# Side-chain preferences of an antibody Fv directed at an HMA domain

The starting design was an antibody Fv modelled against an HMA domain-containing protein from Cyanophyceae. Its heavy chain lay across the target's helices, while its light chain reached the neighbouring loops.

Target sequence: MTLKLSVPSIGCASCIETITKAIQSVDTSAIVTGDPASKSLDIDSQLSEVKIRELIAIAGHKAA

Starting design: VH: EVQLVQSGAEVKKPGASVKVSCKASGYTFTESNIHWVRQAPGQGLEWIGYIFPNISMTTYRRKFQGRVTMTADTSTSTVYMELSSLRSEDTAVYYCARTDFLGGIIVGFLYWGQGTLVTVSS VL: DVQVTQSPSSLSASVGDRVTITCRSSQSIDDEDVVSSLSWYLHKPGKAPQLLIYEVSNRASGVPDRFSGSGSGTDFTLTISSLQPEDFATYYCQQIHGYTSTFGQGTKVEIK

In silico complex, binder last:
């Protein structure tokens, strides 16, 4: 349901926005909250963790 | 089962534009990126860029920035690559290819289109 | 942009020979922040490229076990342990790094 992922490459709001758009393009109800300072994302989605990690990769980032 | 079917060969004059299509089937179109790669005669493979069709997110190799545009039509599961201001050096076979994943890991380009020959000559 | 260089650019070999092709990248694949991957392809005229190896050392489905990949950081190797008639082709390494992809210039393996 809710995932907390470390994404070391997010350094700004635009990185988080790109990832959010990629996830929401597949699950329009997904909620993505990012913290550039801690390099973390909180993701509430119907998608599996594997699919979330794939979408993050499509956006050019890597979840640890 | 996954197929990428490209449009037919094109002959263009210098200065013109070309638009090559790549129709996807056998998978959910919104799940992956489509990349474009070309090979000029006697040359190696050259990556041009990619599109994530679902949100039309694109990235182009710097060499092509300003001359290439990639678009997608999700209703027909088709990606387009348009290259403008054509020169003889743009004569090549153009391929579309799909990013593949296994457990969230990029597997590279397992599935490719058949290629589209674009010839630029006066 | 990431630069990827293959060596040699061509070689001549006989059926049964062991063939080694190297790939060097300007950008390490050991990056915890950015997706990075190294793959190998086989390409014959008139056909689409065929994926051989992904993630440095994993054979793609249906690829014979005579093909192997190794390496780390910026230096990578494709090995064909016993060259077969169908292996005469051009081989490319590819690095995907973040948003972009770069192919090496290719290595043509020709019959001796």
């Amino acid at each position: 349901m809710t995932l907390k992922l470390s994404v070391p490459s997010i350094g700004c709001a635009s990185c988080i926005e790109t990832i959010t758009k990629a996830i929401q393009s597949v699950d329009t109800s997904a909620i993505v909250t990012g913290d550039p300072a801690s390099k973390s994302l909180d993701i509430d989605s119907q998608l599996s963790e594997v699919k979330i990690r794939e979408l993050i990769a499509i956006a050019g980032h890597k979840a640890a | 089962e996954v197929q990428l079917v490209q449009s037919g060969a094109e002959v263009k004059k210098p200065g013109a534009s070309v638009k090559v299509s790549c129709k996807a089937s056998g998978y959910t179109f919104t799940e992956s990126n489509i990349h474009w790669v070309r090979q000029a005669p006697g040359q190696g493979l050259e990556w041009i860029g990619y599109i994530f069709p679902n949100i039309s997110m694109t990235t182009y190799r710097r060499k092509f920035q300003g001359r290439v545009t990639m678009t997608a039509d999700t209703s027909t599961s088709t990606v387009y690559m348009e290259l403008s201001s054509l020169r003889s050096e743009d004569t090549a076979v153009y391929y579309c290819a799909r990013t593949d994943f296994l457990g969230g890991i990029i597997v590279g380009f397992l599935y490719w289109g058949q290629g589209t020959l674009v010839t630029v000559s006066s | 942009d990431v630069q990827v260089t293959q060596s040699p650019s061509s070689l001549s070999a006989s059926v049964g020979d062991r063939v080694t092709i190297t790939c060097r990248s300007s950008q390490s694949i050991d990056d915890e922040d950015v997706v990075s991957s190294l793959s190998w392809y086989l390409h014959k005229p008139g056909k689409a490229p065929q994926l051989l190896i992904y993630e440095v050392s994993n054979r793609a489905s249906g690829v014979p076990d005579r093909f192997s990949g190794s390496g780390s950081g910026t230096d990578f190797t494709l090995t064909i342990s016993s060259l077969q008639p169908e292996d005469f082709a051009t081989y490319y390494c590819q690095q995907i790094h973040g948003y972009t992809s770069t192919f090496g210039q290719g290595t043509k393996v020709e019959i001796k």

Residues were numbered sequentially along each chain. Heavy N33, F52, M57 and F101 gathered around target I58, whose backbone formed a hydrogen bond with heavy Y50. Light D33 met target S9, light V35 lay against target A57 and K62, and light Y99 contacted target A59, G60 and H61.

All structures were computed, and each binding change came from a prediction of the mutant's interface, not from measurement. Each mutant was built on and compared with the best design so far, termed the reference.

## 1. Light position 34

The edit of V to W at light position 34 was predicted to enhance affinity. In CDR-L1, valine had only grazed target G60 and K62, whereas tryptophan packed against target S9, G60 and H61. The broad indole probably spanned a gap that valine could not. Although light Y99 lost its hydrogen bond to the target A59 backbone, this mutant became the reference.

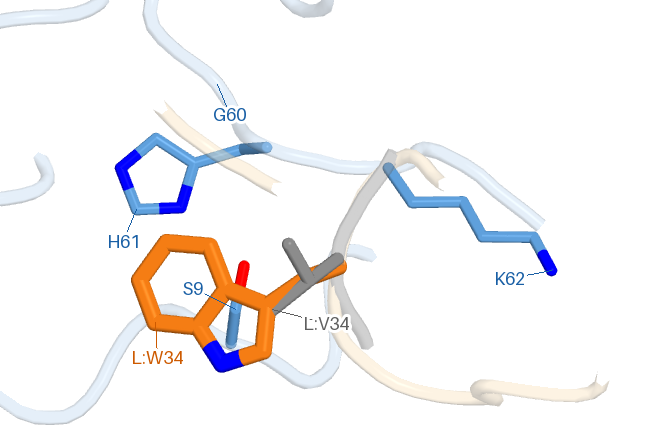
V (gray) to W (orange) at light position 34, with target S9, G60, H61 and K62 (blue). Here and below, any dashes link polar atoms that lie close in one sampled model; the text counts only contacts that most of the models share.

## 2. Light position 99

Modelled binding rose sharply after Y to R at light position 99, and the edit was carried forward. This CDR-L3 residue kept its packing on target A59 and regained the hydrogen bond to that backbone, while releasing target G60 and H61. Light D33 also gained a backbone hydrogen bond with target K62. A flexible polar side chain may have suited this site better than a rigid ring.

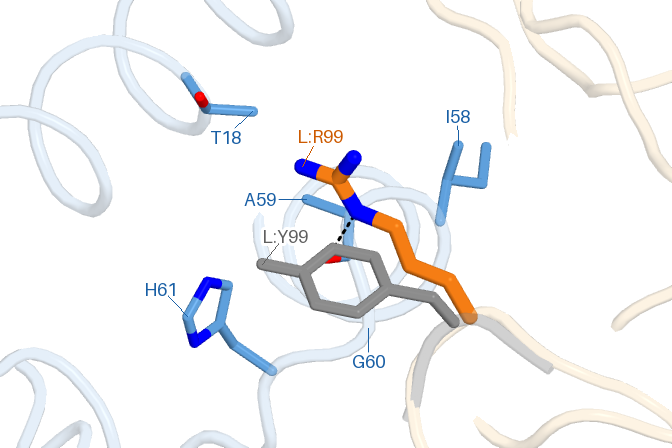
Y to R at light position 99, with target T18, I58, A59, G60 and H61.

## 3. Heavy position 104

In CDR-H3, G to Y at heavy position 104 disfavored predicted binding and was not retained. Tyrosine rested against target R53 and E54, but the hydrogen bond from the glycine backbone to target E54 disappeared. A bulky side chain probably prevented the close approach that this bond required.

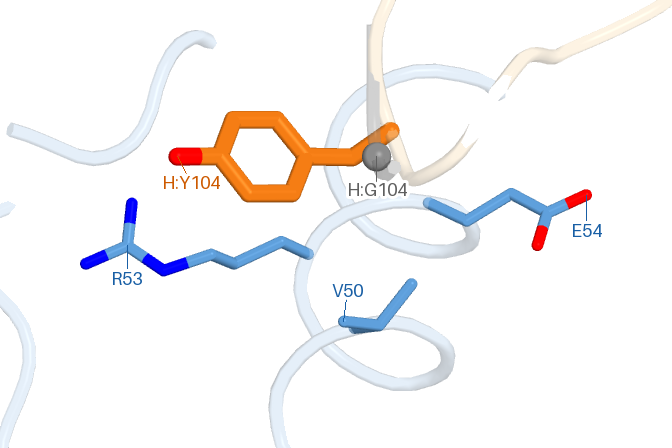
G to Y at heavy position 104, with target V50, R53 and E54.

## 4. Heavy position 33 and light position 34

Together, N to D at heavy position 33 and W to V at light position 34 kept computed affinity near baseline, leaving the reference unchanged. Aspartate contacted target I58 as asparagine had. Valine gave up the tryptophan's packing, and CDR-L1 lost backbone hydrogen bonds with target G60 and K62. New contacts, of heavy F101 with target A57 and light R99 with target G60, may have offset some of the loss.

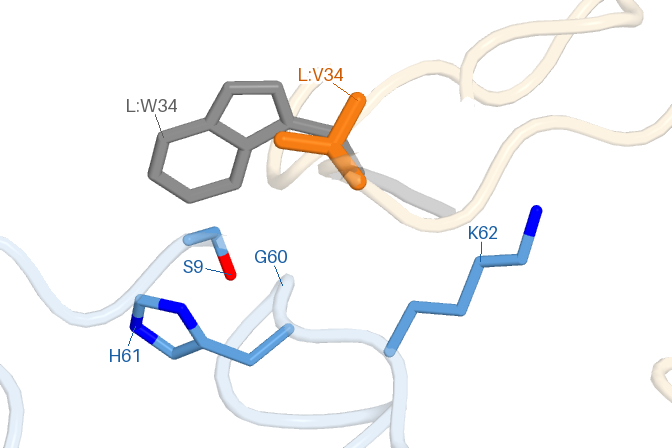
W to V at light position 34, with target S9, G60, H61 and K62.

## 5. Light position 34

Alone, W to V at light position 34 was predicted to be affinity-lowering, so tryptophan stayed. Packing against the target loops again loosened, and the same backbone bonds disappeared. The comparison suggested that heavy D33 had compensated in mutant 4, although its own contacts did not show how.

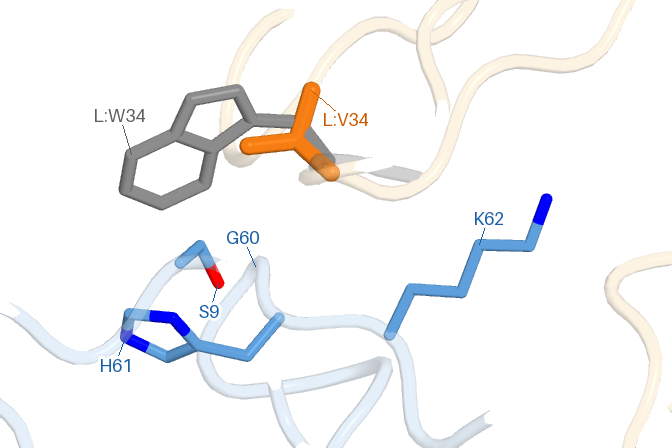
W to V at light position 34, beside target S9, G60, H61 and K62.

## 6. Light position 34

Modelled binding moved downward after W to I at light position 34, and the edit was dropped. Like valine, isoleucine merely brushed target S9, G60 and K62, while light D33 and V35 lost their backbone bonds with target K62 and G60, respectively. Hydrophobicity alone seemed insufficient, and the large ring probably helped to seat its neighbours.

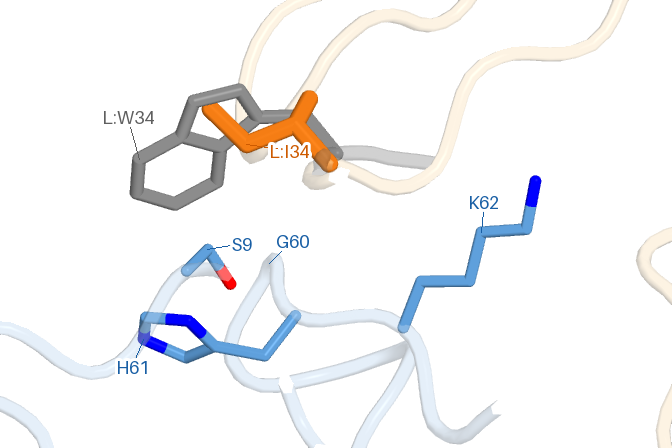
W to I at light position 34, with target S9, G60, H61 and K62.

## 7. Heavy position 52

In CDR-H2, F to N at heavy position 52 strongly disfavored predicted binding and was discarded. Phenylalanine had covered target A22, L55 and I58, a nonpolar patch that a small amide presumably matched poorly. The mutant could not be placed reliably on the target, so its contacts remained unknown.

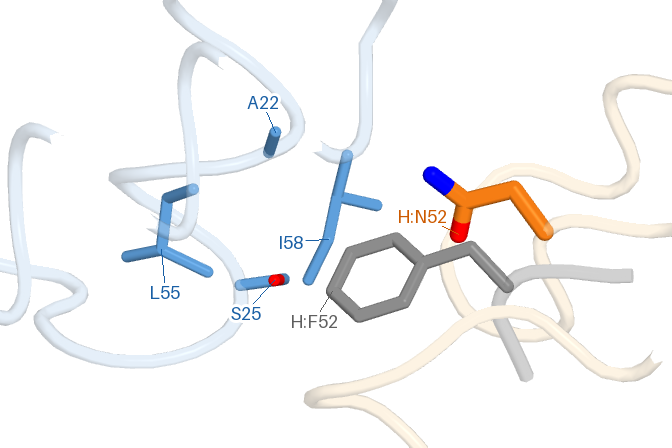
F to N at heavy position 52, with target A22, S25, L55 and I58.

## 8. Heavy positions 31 and 107

Combining E to F at heavy position 31 with V to I at heavy position 107 left expected affinity about level, and neither was kept. Phenylalanine still touched target V26 but replaced the salt bridge to target K51 with packing, possibly an even exchange. Neither residue at heavy position 107 engaged the target consistently. Heavy N54 also lost its hydrogen bond to the target S25 backbone.

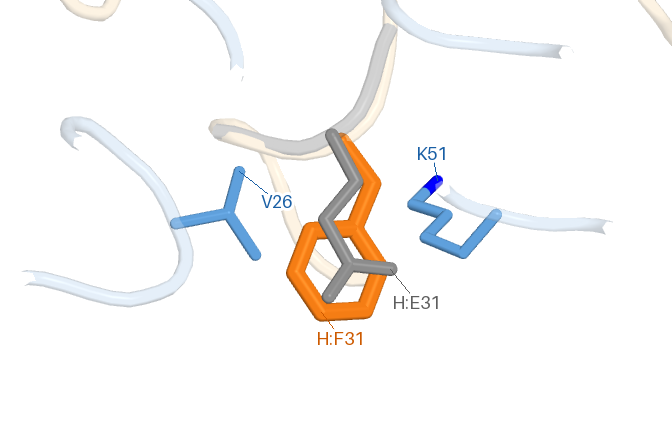
E to F at heavy position 31, with target V26 and K51.

## 9. Heavy position 101

The edit of F to K at heavy position 101 was predicted to lower affinity greatly, and the reference stood. The ring had lain against target E54 and I58. Although lysine could in principle pair with that glutamate, no dependable binding arrangement emerged, suggesting that nonpolar packing mattered more than complementary charge.

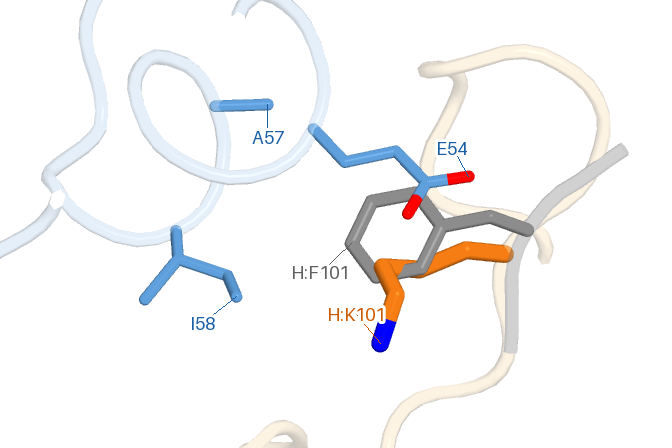
F to K at heavy position 101, with target E54, A57 and I58.

## 10. Heavy position 103

Modelled binding moved neither clearly up nor down after G to A at heavy position 103, which was not adopted. Both residues only skimmed target V50 and E54, so the added methyl group apparently neither clashed nor contributed.

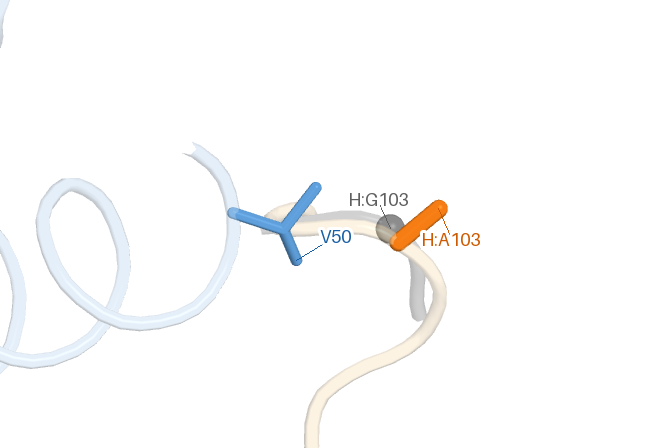
G to A at heavy position 103, with target V50.

## 11. Heavy position 54 and light position 33

Pairing N to P at heavy position 54 with D to Y at light position 33 favored predicted binding, and both entered the reference. Proline stayed against target S25 but lacked asparagine's hydrogen bonds. Tyrosine preserved the backbone bonds to target S9 and K62 and added packing on target P8, which light E32 now also contacted. Aromatic rings often pack well against proline, offering a plausible explanation, but neither edit was tested alone.

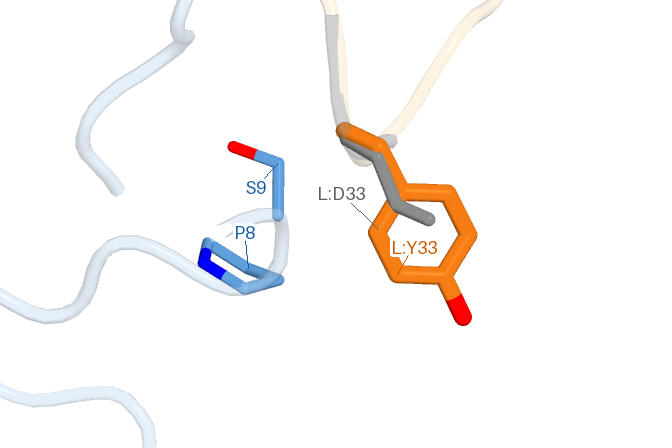
D to Y at light position 33, with target P8 and S9.

## 12. Light position 99

Against the new reference, R to Q at light position 99 held computed affinity near baseline, and arginine remained. Both side chains simply packed against target A59, arginine's earlier hydrogen bond being already absent. Positive charge therefore seemed dispensable here.

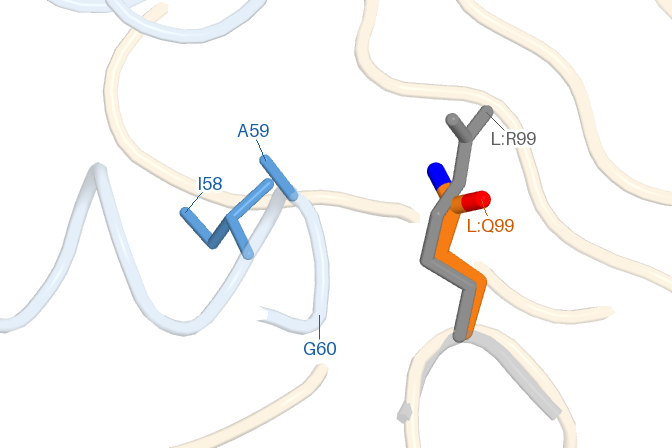
R to Q at light position 99, with target I58, A59 and G60.

## 13. Heavy position 105 and light position 34

The mutant carrying I to E at heavy position 105 and W to I at light position 34 was predicted to lose affinity and was set aside. Heavy position 105 made no lasting contact in either form. The tryptophan's packing was lost, along with the contact of light E32 with target P8 and the backbone bonds from light Y33 to target K62 and heavy G104 to target E54. This agreed with mutant 6, although the glutamate's share remained unresolved.

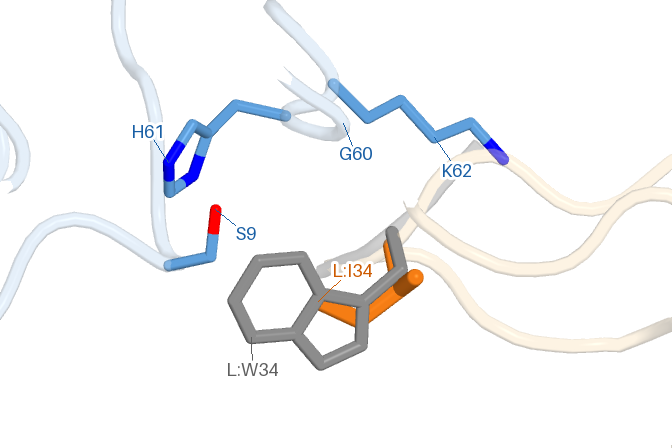
W to I at light position 34, beside target S9, G60, H61 and K62.

## 14. Heavy position 50 and light position 31

Modelled binding scarcely moved after Y to L at heavy position 50 and D to E at light position 31, and neither was carried forward. Leucine could not replace tyrosine's hydrogen bond to the target I58 backbone, and heavy F52 lost contact with target L55. Light position 31 still bonded to target K62 through its backbone, which probably made side-chain length unimportant.

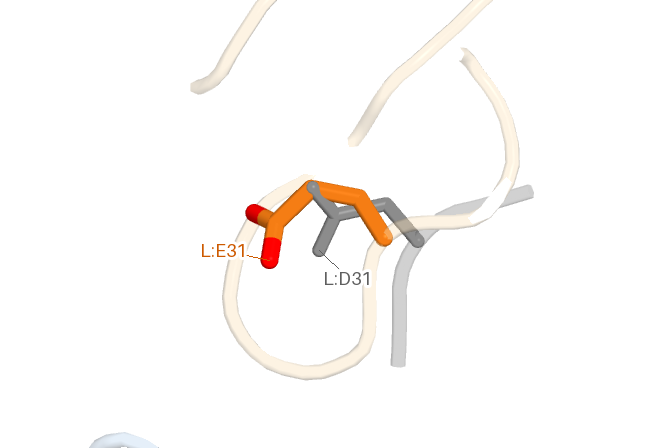
D to E at light position 31, with no target residue near enough to draw.

## 15. Light position 33

The edit of Y to M at light position 33 had a neutral influence on predicted binding, so tyrosine was retained. Methionine reproduced the packing on target P8 and S9 and the backbone bonds, although light E32 no longer touched target P8. Nonpolar bulk thus appeared sufficient without aromaticity.

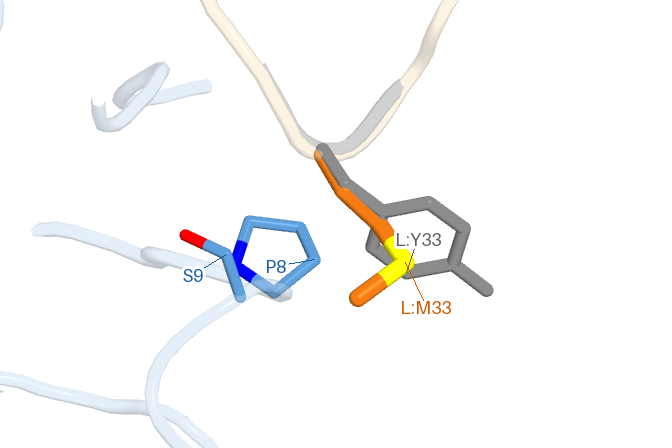
Y to M at light position 33, with target P8 and S9.

## 16. Heavy position 52

Relative to the reference, F to M at heavy position 52 lowered expected affinity and was not kept. Methionine contacted target I58 and A59 but left target A22 and L55, while heavy M57 shifted from target I58 to T18. New hydrogen bonds from heavy T30 and N33 to the target backbone evidently did not compensate. As with asparagine, the likely deficit was the ring's broad coverage.

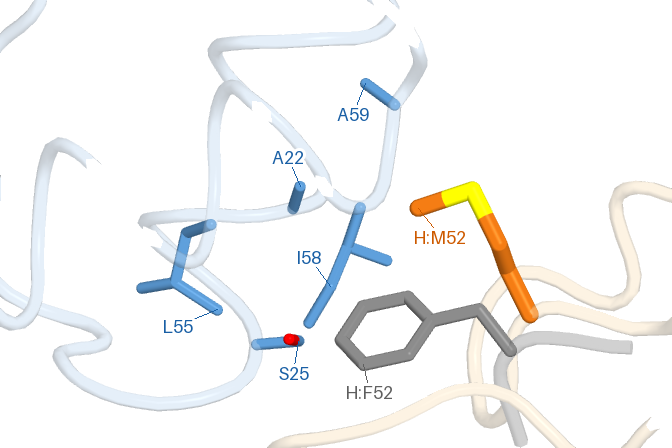
F to M at heavy position 52, with target A22, S25, L55, I58 and A59.

## 17. Heavy positions 55 and 104

Together, I to R at heavy position 55 and G to H at heavy position 104 were predicted to be strongly affinity-lowering, and both were discarded. Isoleucine had packed against target K21 and A22, whereas arginine, perhaps repelled by that lysine, only grazed target S25. Histidine touched target R53 but lost the backbone bond to target E54, as tyrosine had, and heavy M57 released target I58. The contributions of the two edits could not be separated.

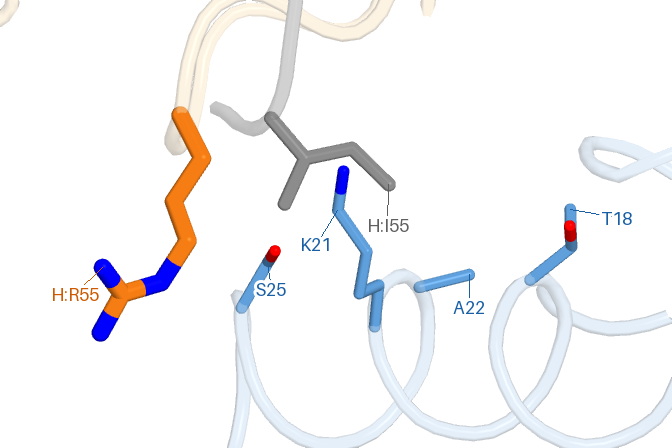
I to R at heavy position 55, with target T18, K21, A22 and S25.

## The final design and the target's preferences

Mutant 11 was the best design overall, with a confidently modelled interface and far better predicted binding than the start. It carried N to P at heavy position 54 and, in the light chain, D to Y at position 33, V to W at position 34 and Y to R at position 99.

Final design: VH: EVQLVQSGAEVKKPGASVKVSCKASGYTFTESNIHWVRQAPGQGLEWIGYIFPPISMTTYRRKFQGRVTMTADTSTSTVYMELSSLRSEDTAVYYCARTDFLGGIIVGFLYWGQGTLVTVSS VL: DVQVTQSPSSLSASVGDRVTITCRSSQSIDDEYWVSSLSWYLHKPGKAPQLLIYEVSNRASGVPDRFSGSGSGTDFTLTISSLQPEDFATYYCQQIHGRTSTFGQGTKVEIK

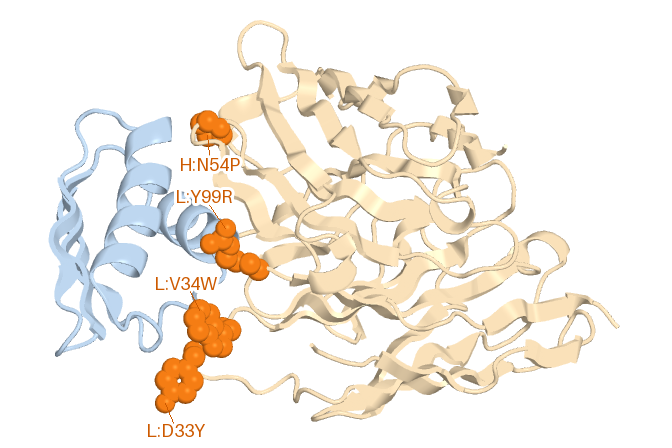
The final complex, with the target pale blue, the binder pale orange and side chains differing from the start as orange spheres.

On the helices, the predictions favored phenylalanines at heavy positions 52 and 101 around target I58, and glycine at heavy position 104 beside target E54. Less certainly, they supported a nonpolar residue at heavy position 55. On the loops, they favored tryptophan at light position 34 and a flexible polar residue, arginine or glutamine, at light position 99. Tyrosine and methionine served similarly at light position 33, against target P8.

The predictions argued against replacing either phenylalanine with a polar or charged residue, using methionine at heavy position 52, adding bulk at heavy position 104, or shrinking light position 34 to a branched aliphatic residue. Overall, they favored broad nonpolar packing that left the backbone hydrogen bonds of CDR-L1 and CDR-H3 intact.